The starting design was a 115-residue nanobody modelled against a bacterial DUF433 domain-containing protein. All structures and binding effects described here were computed, not measured. Residues are numbered sequentially along each chain, without an antibody numbering scheme.

Target: MAAMDQEKFSVTETVFLVERPLEEIQRAVDKKVIHPVVEDAAKRRRLFGRAELRFLVVDREVGGALSVDGKKRLYKEVTKLSARAATVKLGPIAIDLKEGDAKLNDRIKTLRRLKNSMQFKGGEPYLKGTSIPVYQIAALRKEMSVDEILQDYPTLKRDDVEVAISFAAIYPKLGRPYPGKTLKRGISELLKLGIFDEMPDEAA

Starting nanobody: QVQLQESGGGLVQAGGSLRLSCAASGSIVGFYDTTWYRQAPGKQREWVATMYILDSTNYASSVEGRFTLSRDNAKNTVYLQMNSLKPEDTAVYYCNLLMDFADYWGQGTQVTVSS

Here is the predicted structure of the unmutated complex.
Amino acid sequence: MAAMDQEKFSVTETVFLVERPLEEIQRAVDKKVIHPVVEDAAKRRRLFGRAELRFLVVDREVGGALSVDGKKRLYKEVTKLSARAATVKLGPIAIDLKEGDAKLNDRIKTLRRLKNSMQFKGGEPYLKGTSIPVYQIAALRKEMSVDEILQDYPTLKRDDVEVAISFAAIYPKLGRPYPGKTLKRGISELLKLGIFDEMPDEAA
Amino acid sequence: QVQLQESGGGLVQAGGSLRLSCAASGSIVGFYDTTWYRQAPGKQREWVATMYILDSTNYASSVEGRFTLSRDNAKNTVYLQMNSLKPEDTAVYYCNLLMDFADYWGQGTQVTVSS
Repeated sequence: MAAMDQEKFSVTETVFLVERPLEEIQRAVDKKVIHPVVEDAAKRRRLFGRAELRFLVVDREVGGALSVDGKKRLYKEVTKLSARAATVKLGPIAIDLKEGDAKLNDRIKTLRRLKNSMQFKGGEPYLKGTSIPVYQIAALRKEMSVDEILQDYPTLKRDDVEVAISFAAIYPKLGRPYPGKTLKRGISELLKLGIFDEMPDEAA
Repeated sequence: QVQLQESGGGLVQAGGSLRLSCAASGSIVGFYDTTWYRQAPGKQREWVATMYILDSTNYASSVEGRFTLSRDNAKNTVYLQMNSLKPEDTAVYYCNLLMDFADYWGQGTQVTVSS
């Protein structure tokens, strides 16, 4: 419990955890509504702790009614709370945190499970216990069903495919994409279009 | 795997200007920050400036007002415009690209400011 309360997250992870678009989170930082910490002198990453996450969740629900100064006050009140506090007070108003905190804790557990399913090599995520890049699986899913992927990669489980897709949605890949079909599937489609008289037996 | 290439260093008179480039290529995972550091001979590496997501920027006090970050997203390149250069700005300048699961460094580019 104490370790969960001290855990901090990147902006990428915060988008998923609080279910808010990046632009809204960045604006809150830029307008100095929230104050994420800088990791250290060697890495200048901004990190979001429980207070920032709790505020961002509450702000999604009630922030439309608040001025920038009202949001700054709300954030200060949230930072004063213990991890177990169930309400935050803003003047005469008490705001219930229980539902927001429960959902936030559940999403943190989900994120931990996804990250723990990965092994990284050169910055590239692979599913643990496999040599299959996560983004390769996510790319295949764009044009193949889960069942088709499992047929072509029989050592994978359905949960592995779901984990890969969820990870790729949280941490989008930039740069050159992986192919959306296996070679076997590409040849099968060409046969259906009549490009070959029959399956290339020895060649494919 | 990400590769970074710095360019734009050189020799310049005090009061002059240089523009450094940091071009990134390869497999970039998630959102990333681009940071310039510098290291003069015999000194510790010093933070200079960071470009965060959506072009939010922050500068060390020693360079604020003189150095400006900008980005060309089509080229995956971050620029550091350095104006009103001083001999104290002489250093090797390094570009760092920081992602959630890894960071990458360029090889550095020399900036020399003569008095």

All three binding loops touched the target. In CDR1, I28 and G30 formed backbone hydrogen bonds with target L174 and P172, while F31 rested on target T12 and L22. CDR2 lay against the target helix carrying L22 and Q26, with binder Y52 reaching the basic loop at target R44 and R46. In CDR3, L98 met target K43 and R45, D100 hydrogen-bonded to target S10, and F101 sat among target K115, F120, F167 and Y171.

## Design 1: I53E+L98Q

I53E+L98Q was predicted to bind more tightly than the start. Q98 kept leucine's packing against target K43 and R45 and added a hydrogen bond to the R44 backbone, which a leucine side chain cannot make. E53 stayed on target L22, and its backbone bonded to Q26. Binder T50 gained contact with target R44, while M99 lost its backbone bond to target R45. Either mutation may have helped, and both were carried forward as the running best.

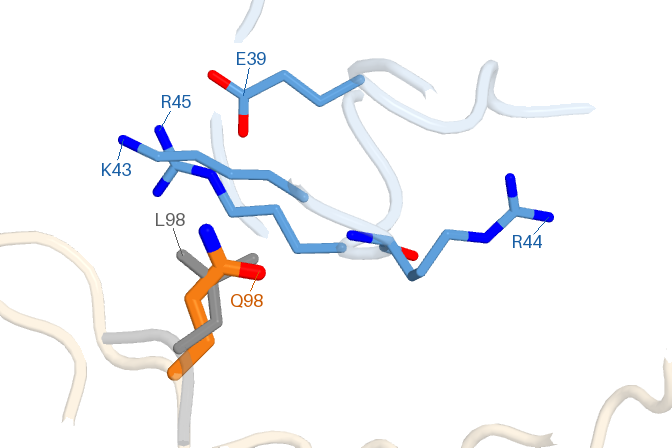
L98Q is shown with the old side chain in gray, the new one in orange, and target E39, K43, R44 and R45 in blue. These views use one predicted model apiece and draw its polar contacts as dashes; the text goes by what most predictions agree on, which may be fewer bonds.

## Design 2: D100Q+F101Y

D100Q+F101Y was a far poorer predicted binder than the running best. D100 had formed a salt bridge with target R45, and F101 had nestled among target aromatic rings. Glutamine removes the charge and tyrosine adds a polar hydroxyl, but without a reliable pose the cause remained uncertain.

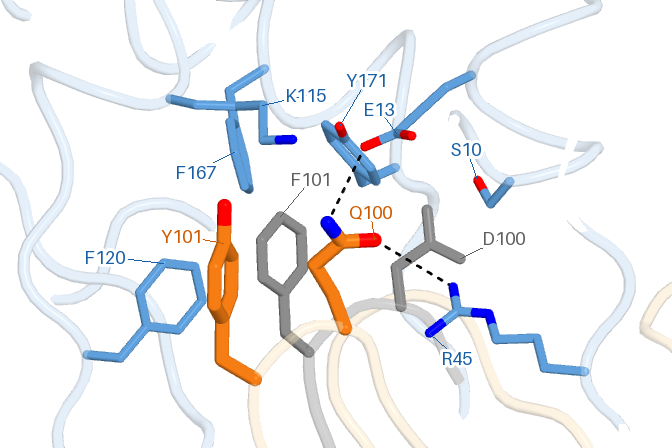
D100Q+F101Y is shown near target S10, R45, F120, F167 and Y171.

## Design 3: Y52E+Q98D

Y52E+Q98D was expected to hurt greatly. Both acids found salt bridges, E52 with target R46 and D98 with target K43. However, both positions lost their packing on target R45 and their hydrogen bonds to the R44 backbone. Matching this loop's positive charge apparently could not replace a close fit along it.

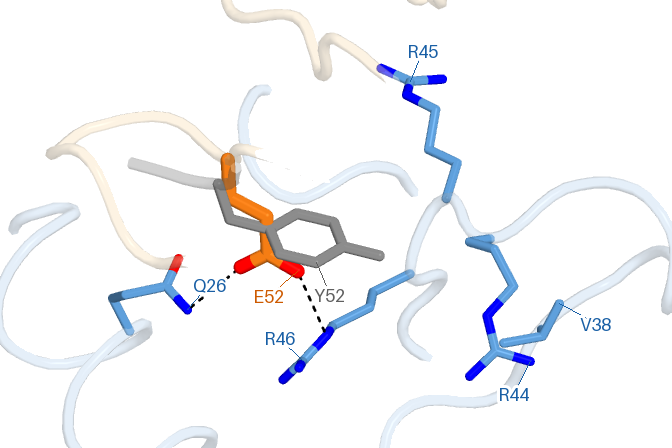
Y52E is shown beside target R44, R45 and R46.

## Design 4: F31M+T50D

With F31M+T50D, the nanobody was predicted to bind more weakly. M31 still touched target T12 and L22 but no longer V15, and D50 added a salt bridge to target R44. Binder E53 and S56 lost hydrogen bonds to target Q26 and R46, respectively, so disturbance of CDR2 may have outweighed the new charge pair.

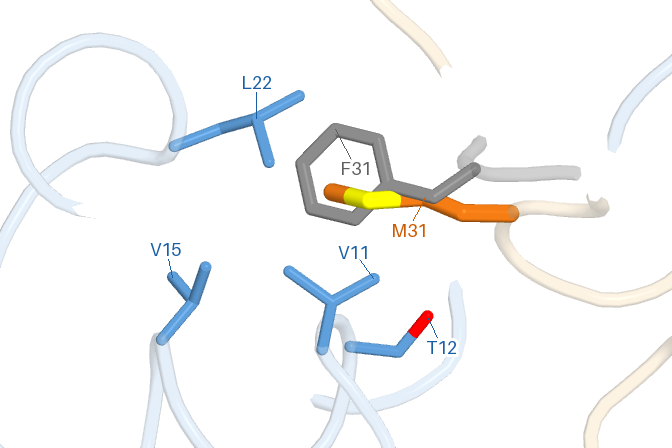
F31M is shown with target V11, T12, V15 and L22.

## Design 5: L54Y+Q98W

L54Y+Q98W made a much poorer predicted binder. L54 had leaned on target L22, E23 and Q26, and Q98 had fitted along the basic loop. The larger rings may have been hard to accommodate, though no dependable pose emerged to show this.

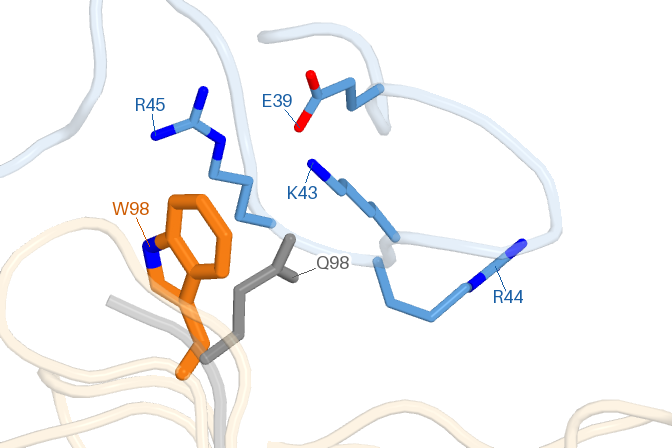
Q98W is laid onto the earlier design's pose beside target K43, R44 and R45.

## Design 6: S27T+D100A

S27T+D100A was predicted to bind far more weakly, and its placement on the target was uncertain. S27 had bonded to target G175 through its backbone, which threonine could in principle also do. Alanine cannot reproduce D100's polar contacts with target S10 and R45, making it the likelier cause.

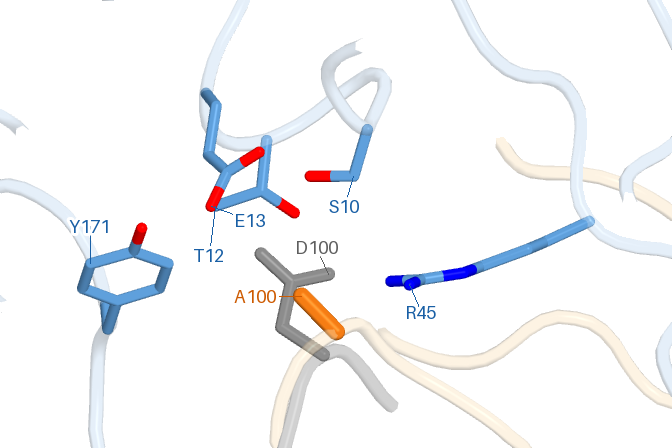
D100A is overlaid on the earlier pose near target S10, E13, R45 and Y171.

## Design 7: E53I+M99G

E53I+M99G, which restored the original residue at position 53, was expected to hurt. I53 touched target L22 but lacked the backbone bond to Q26, and binder F31 lost contact with target L22. G99 exchanged methionine's packing on target L174 for a backbone bond to R45. The effects of the two mutations could not be separated.

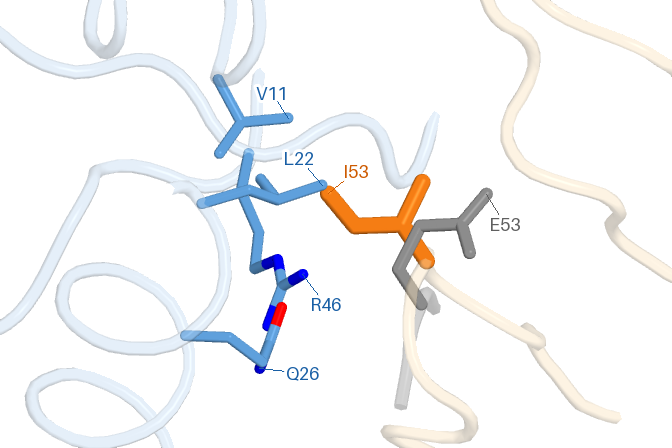
E53I is shown among target V11, L22, Q26 and R46.

## Design 8: Y52E+S56Q

Predicted binding was much weaker with Y52E+S56Q. E52 again paired with target R46 at the expense of tyrosine's packing and its bond to the target R44 backbone. Q56 merely rested against target D30, whereas serine had hydrogen-bonded to Q26, D30 and R46. The short hydroxyl side chain probably suited that polar junction better.

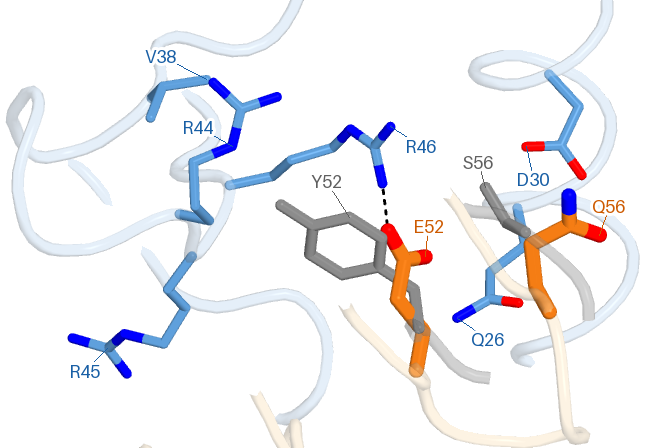
Y52E+S56Q is shown with target Q26, D30, R44, R45 and R46.

## Design 9: D100N+F101Q

D100N+F101Q was expected to hurt severely and yielded no trustworthy pose. Asparagine resembles aspartate in shape but cannot form its salt bridge to target R45. Glutamine lacks the ring that had met target F120, F167 and Y171. Either loss could have mattered.

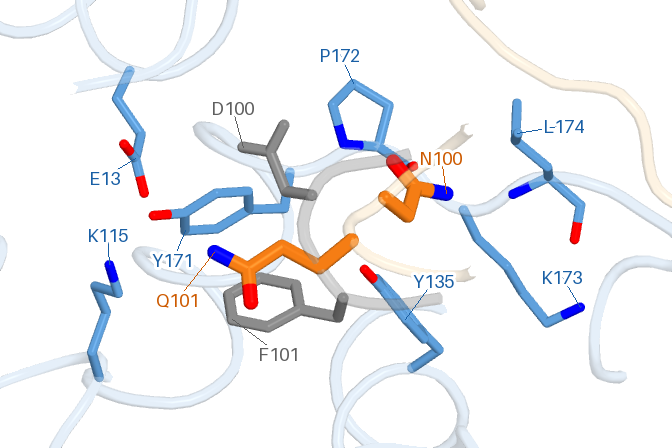
D100N+F101Q is placed on the earlier pose with target E13, K115, Y135 and Y171.

## Design 10: I28D+F31L

The I28D+F31L design was a far poorer predicted binder. I28 had covered target L174, and F31 had covered target T12, V15 and L22. Neither replacement held a steady contact, and the nanobody shifted, bringing its Y104 onto target L174. This suggested that hydrophobic contacts in CDR1 helped set the binder's position.

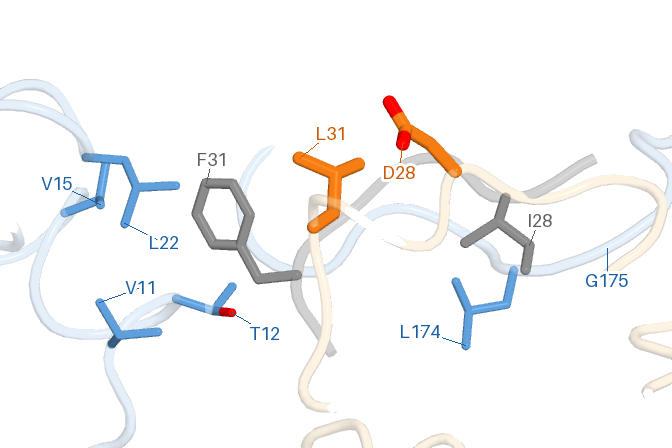
I28D+F31L is shown near target T12, V15, L22 and L174.

## Design 11: Y52S+L54F

Y52S+L54F was predicted to bind much more weakly. F54 reached target V11 and R46 while retaining L22 and Q26, but the small S52 lost tyrosine's hold on the basic loop. Neighbouring E53 also let go of target L22 and Q26. The added ring apparently did not offset these losses.

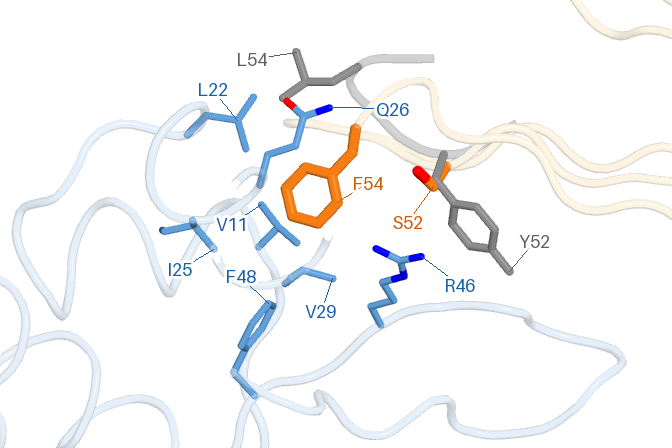
Y52S+L54F is shown near target V11, L22, Q26 and R46, with the old binder laid onto the new pose.

## Design 12: Y52W+M99Y

A large drop in predicted binding followed Y52W+M99Y. Y99 added contact with target Y171 and a hydrogen bond to the P172 backbone, but binder I28 came away from target L174. W52 retained only target R46, and CDR2 lost hydrogen bonds to target Q26 and R46. The extra bulk may have unsettled nearby contacts.

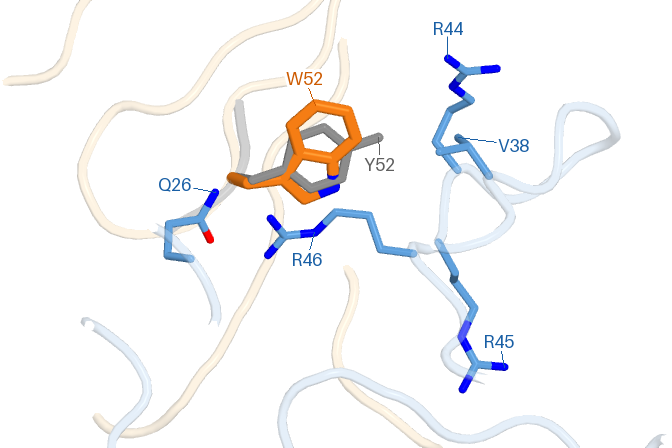
Y52W is shown beside target R44, R45 and R46.

## Design 13: D33T+F101R

D33T+F101R was expected to hurt badly, and the binder could not be placed reliably. D33 had touched target R45. Arginine at 101 would bring a charge into a largely aromatic pocket near target K115, a plausible but unconfirmed mismatch.

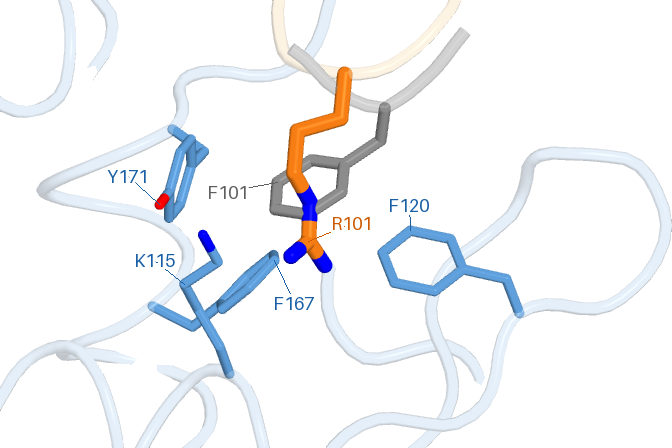
F101R is overlaid on the earlier pose among target K115, F120, F167 and Y171.

## Design 14: Y52W+D100E

Y52W+D100E was a poorer predicted binder. W52 lay along target R44, R45 and R46 without tyrosine's hydrogen bond. E100 kept target S10 and Y171 but lost the R45 salt bridge, suggesting that side-chain length mattered as well as charge. A new bridge from binder D103 to target K43 apparently did not compensate.

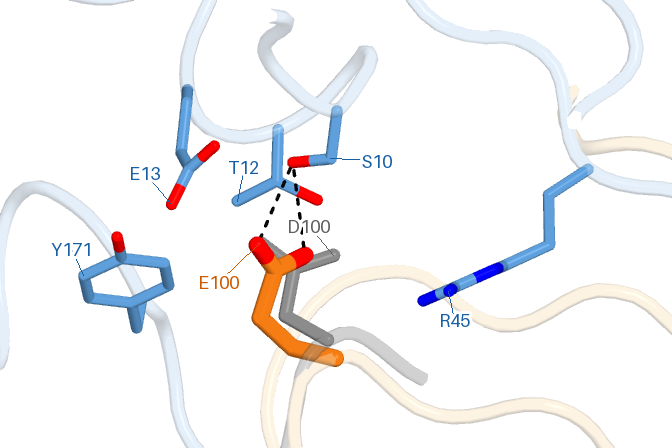
D100E is shown with target S10, E13, R45 and Y171.

## Design 15: D33G+F101P

The nanobody carrying D33G+F101P was predicted to bind far more weakly. The mutations removed side chains that had met target R45 and the aromatic pocket. Glycine also loosens a backbone and proline constrains it, so the loops may have changed shape, but no credible pose was available to check.

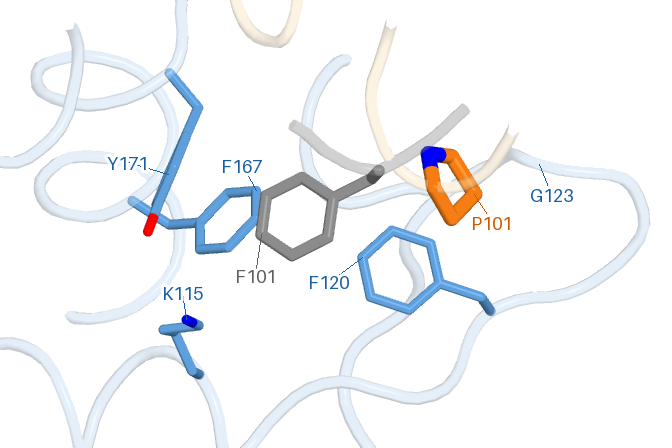
F101P is laid onto the earlier pose near target F120, F167 and Y171.

## Design 16: F31M+N58S

F31M+N58S left predicted binding about unchanged and was not kept. M31 preserved packing on target T12 and L22, while S58 gave up only a glancing contact with target R46. Methionine therefore seemed tolerable, which pointed toward T50D as the liability in design 4 without proving it.

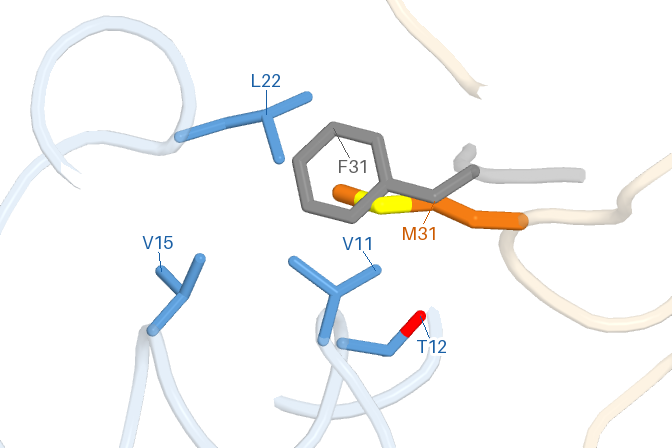
F31M is shown beside target T12, V15 and L22.

## Design 17: I28L+M99G

I28L+M99G was expected to help and became the running best. L28 kept the packing on target L174 and added a backbone hydrogen bond to it. G99 gave up target L174, but its backbone bonded to R45. Binder S27, Q98 and D103 gained polar contacts with target K173, A42 and K43, respectively. Because M99G had also appeared in the poorer design 7, the gain may have come from I28L or from the combination.

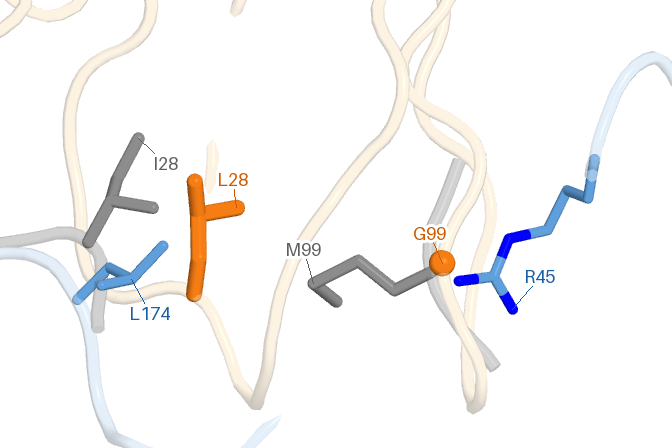
I28L+M99G is shown with target R45 and L174, with the old binder laid onto the new pose.

## Design 18: F31Y+D100S

Against the new running best, F31Y+D100S was predicted to bind much more weakly. Y31 kept target T12 and P172 but lost L22. S100 replaced an unfavorable charge pairing with target E13 by a hydrogen bond, yet lost S10, R45 and Y171. Relieving that repulsion may have cost more than it returned.

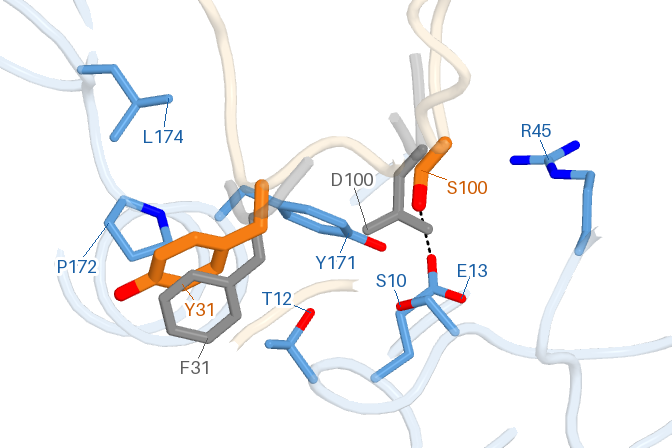
F31Y+D100S is shown with target S10, T12, E13, R45, Y171 and P172.

## The final design

The best design overall was design 17, carrying I28L+I53E+L98Q+M99G. It was predicted to bind far more tightly than the start, with a confidently modelled interface.

Final nanobody: QVQLQESGGGLVQAGGSLRLSCAASGSLVGFYDTTWYRQAPGKQREWVATMYELDSTNYASSVEGRFTLSRDNAKNTVYLQMNSLKPEDTAVYYCNLQGDFADYWGQGTQVTVSS

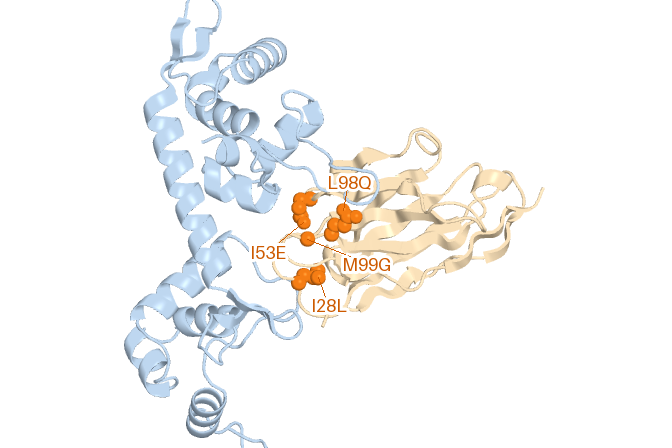
The whole final complex is shown with the target in pale blue, the binder in pale orange, and the side chains changed from the start as orange spheres.

## What this target wants

The predictions favored hydrophobic anchors combined with well-placed hydrogen bonds, although paired mutations leave each position's role an inference. In CDR3, they favored aspartate at 100 for target S10 and R45, and phenylalanine at 101 for the target's F120, F167 and Y171 pocket. Every design that changed either fared worse. Glutamine at 98 supplied hydrogen bonds to the basic loop's backbone, and glycine at 99 was favored alongside leucine at 28.

In CDR1, the predictions favored an aliphatic residue at 28 against target L174, and phenylalanine or perhaps methionine at 31 against target T12 and L22. In CDR2, they favored tyrosine at 52, which both packed against the basic loop and bonded to its backbone, and a small hydroxyl side chain at 56 for target D30 and R46. Glutamate at 53, introduced with Q98, and leucine at 54 covered target L22.

The changes to avoid were acids at binder positions 28, 50, 52 or 98, and larger rings at 52, 54, 98 or 99, all of which appeared only in poorer predicted binders. Even beside the target's strongly basic loop, the predictions favored keeping close packing and hydrogen bonds over trading them for a new salt bridge.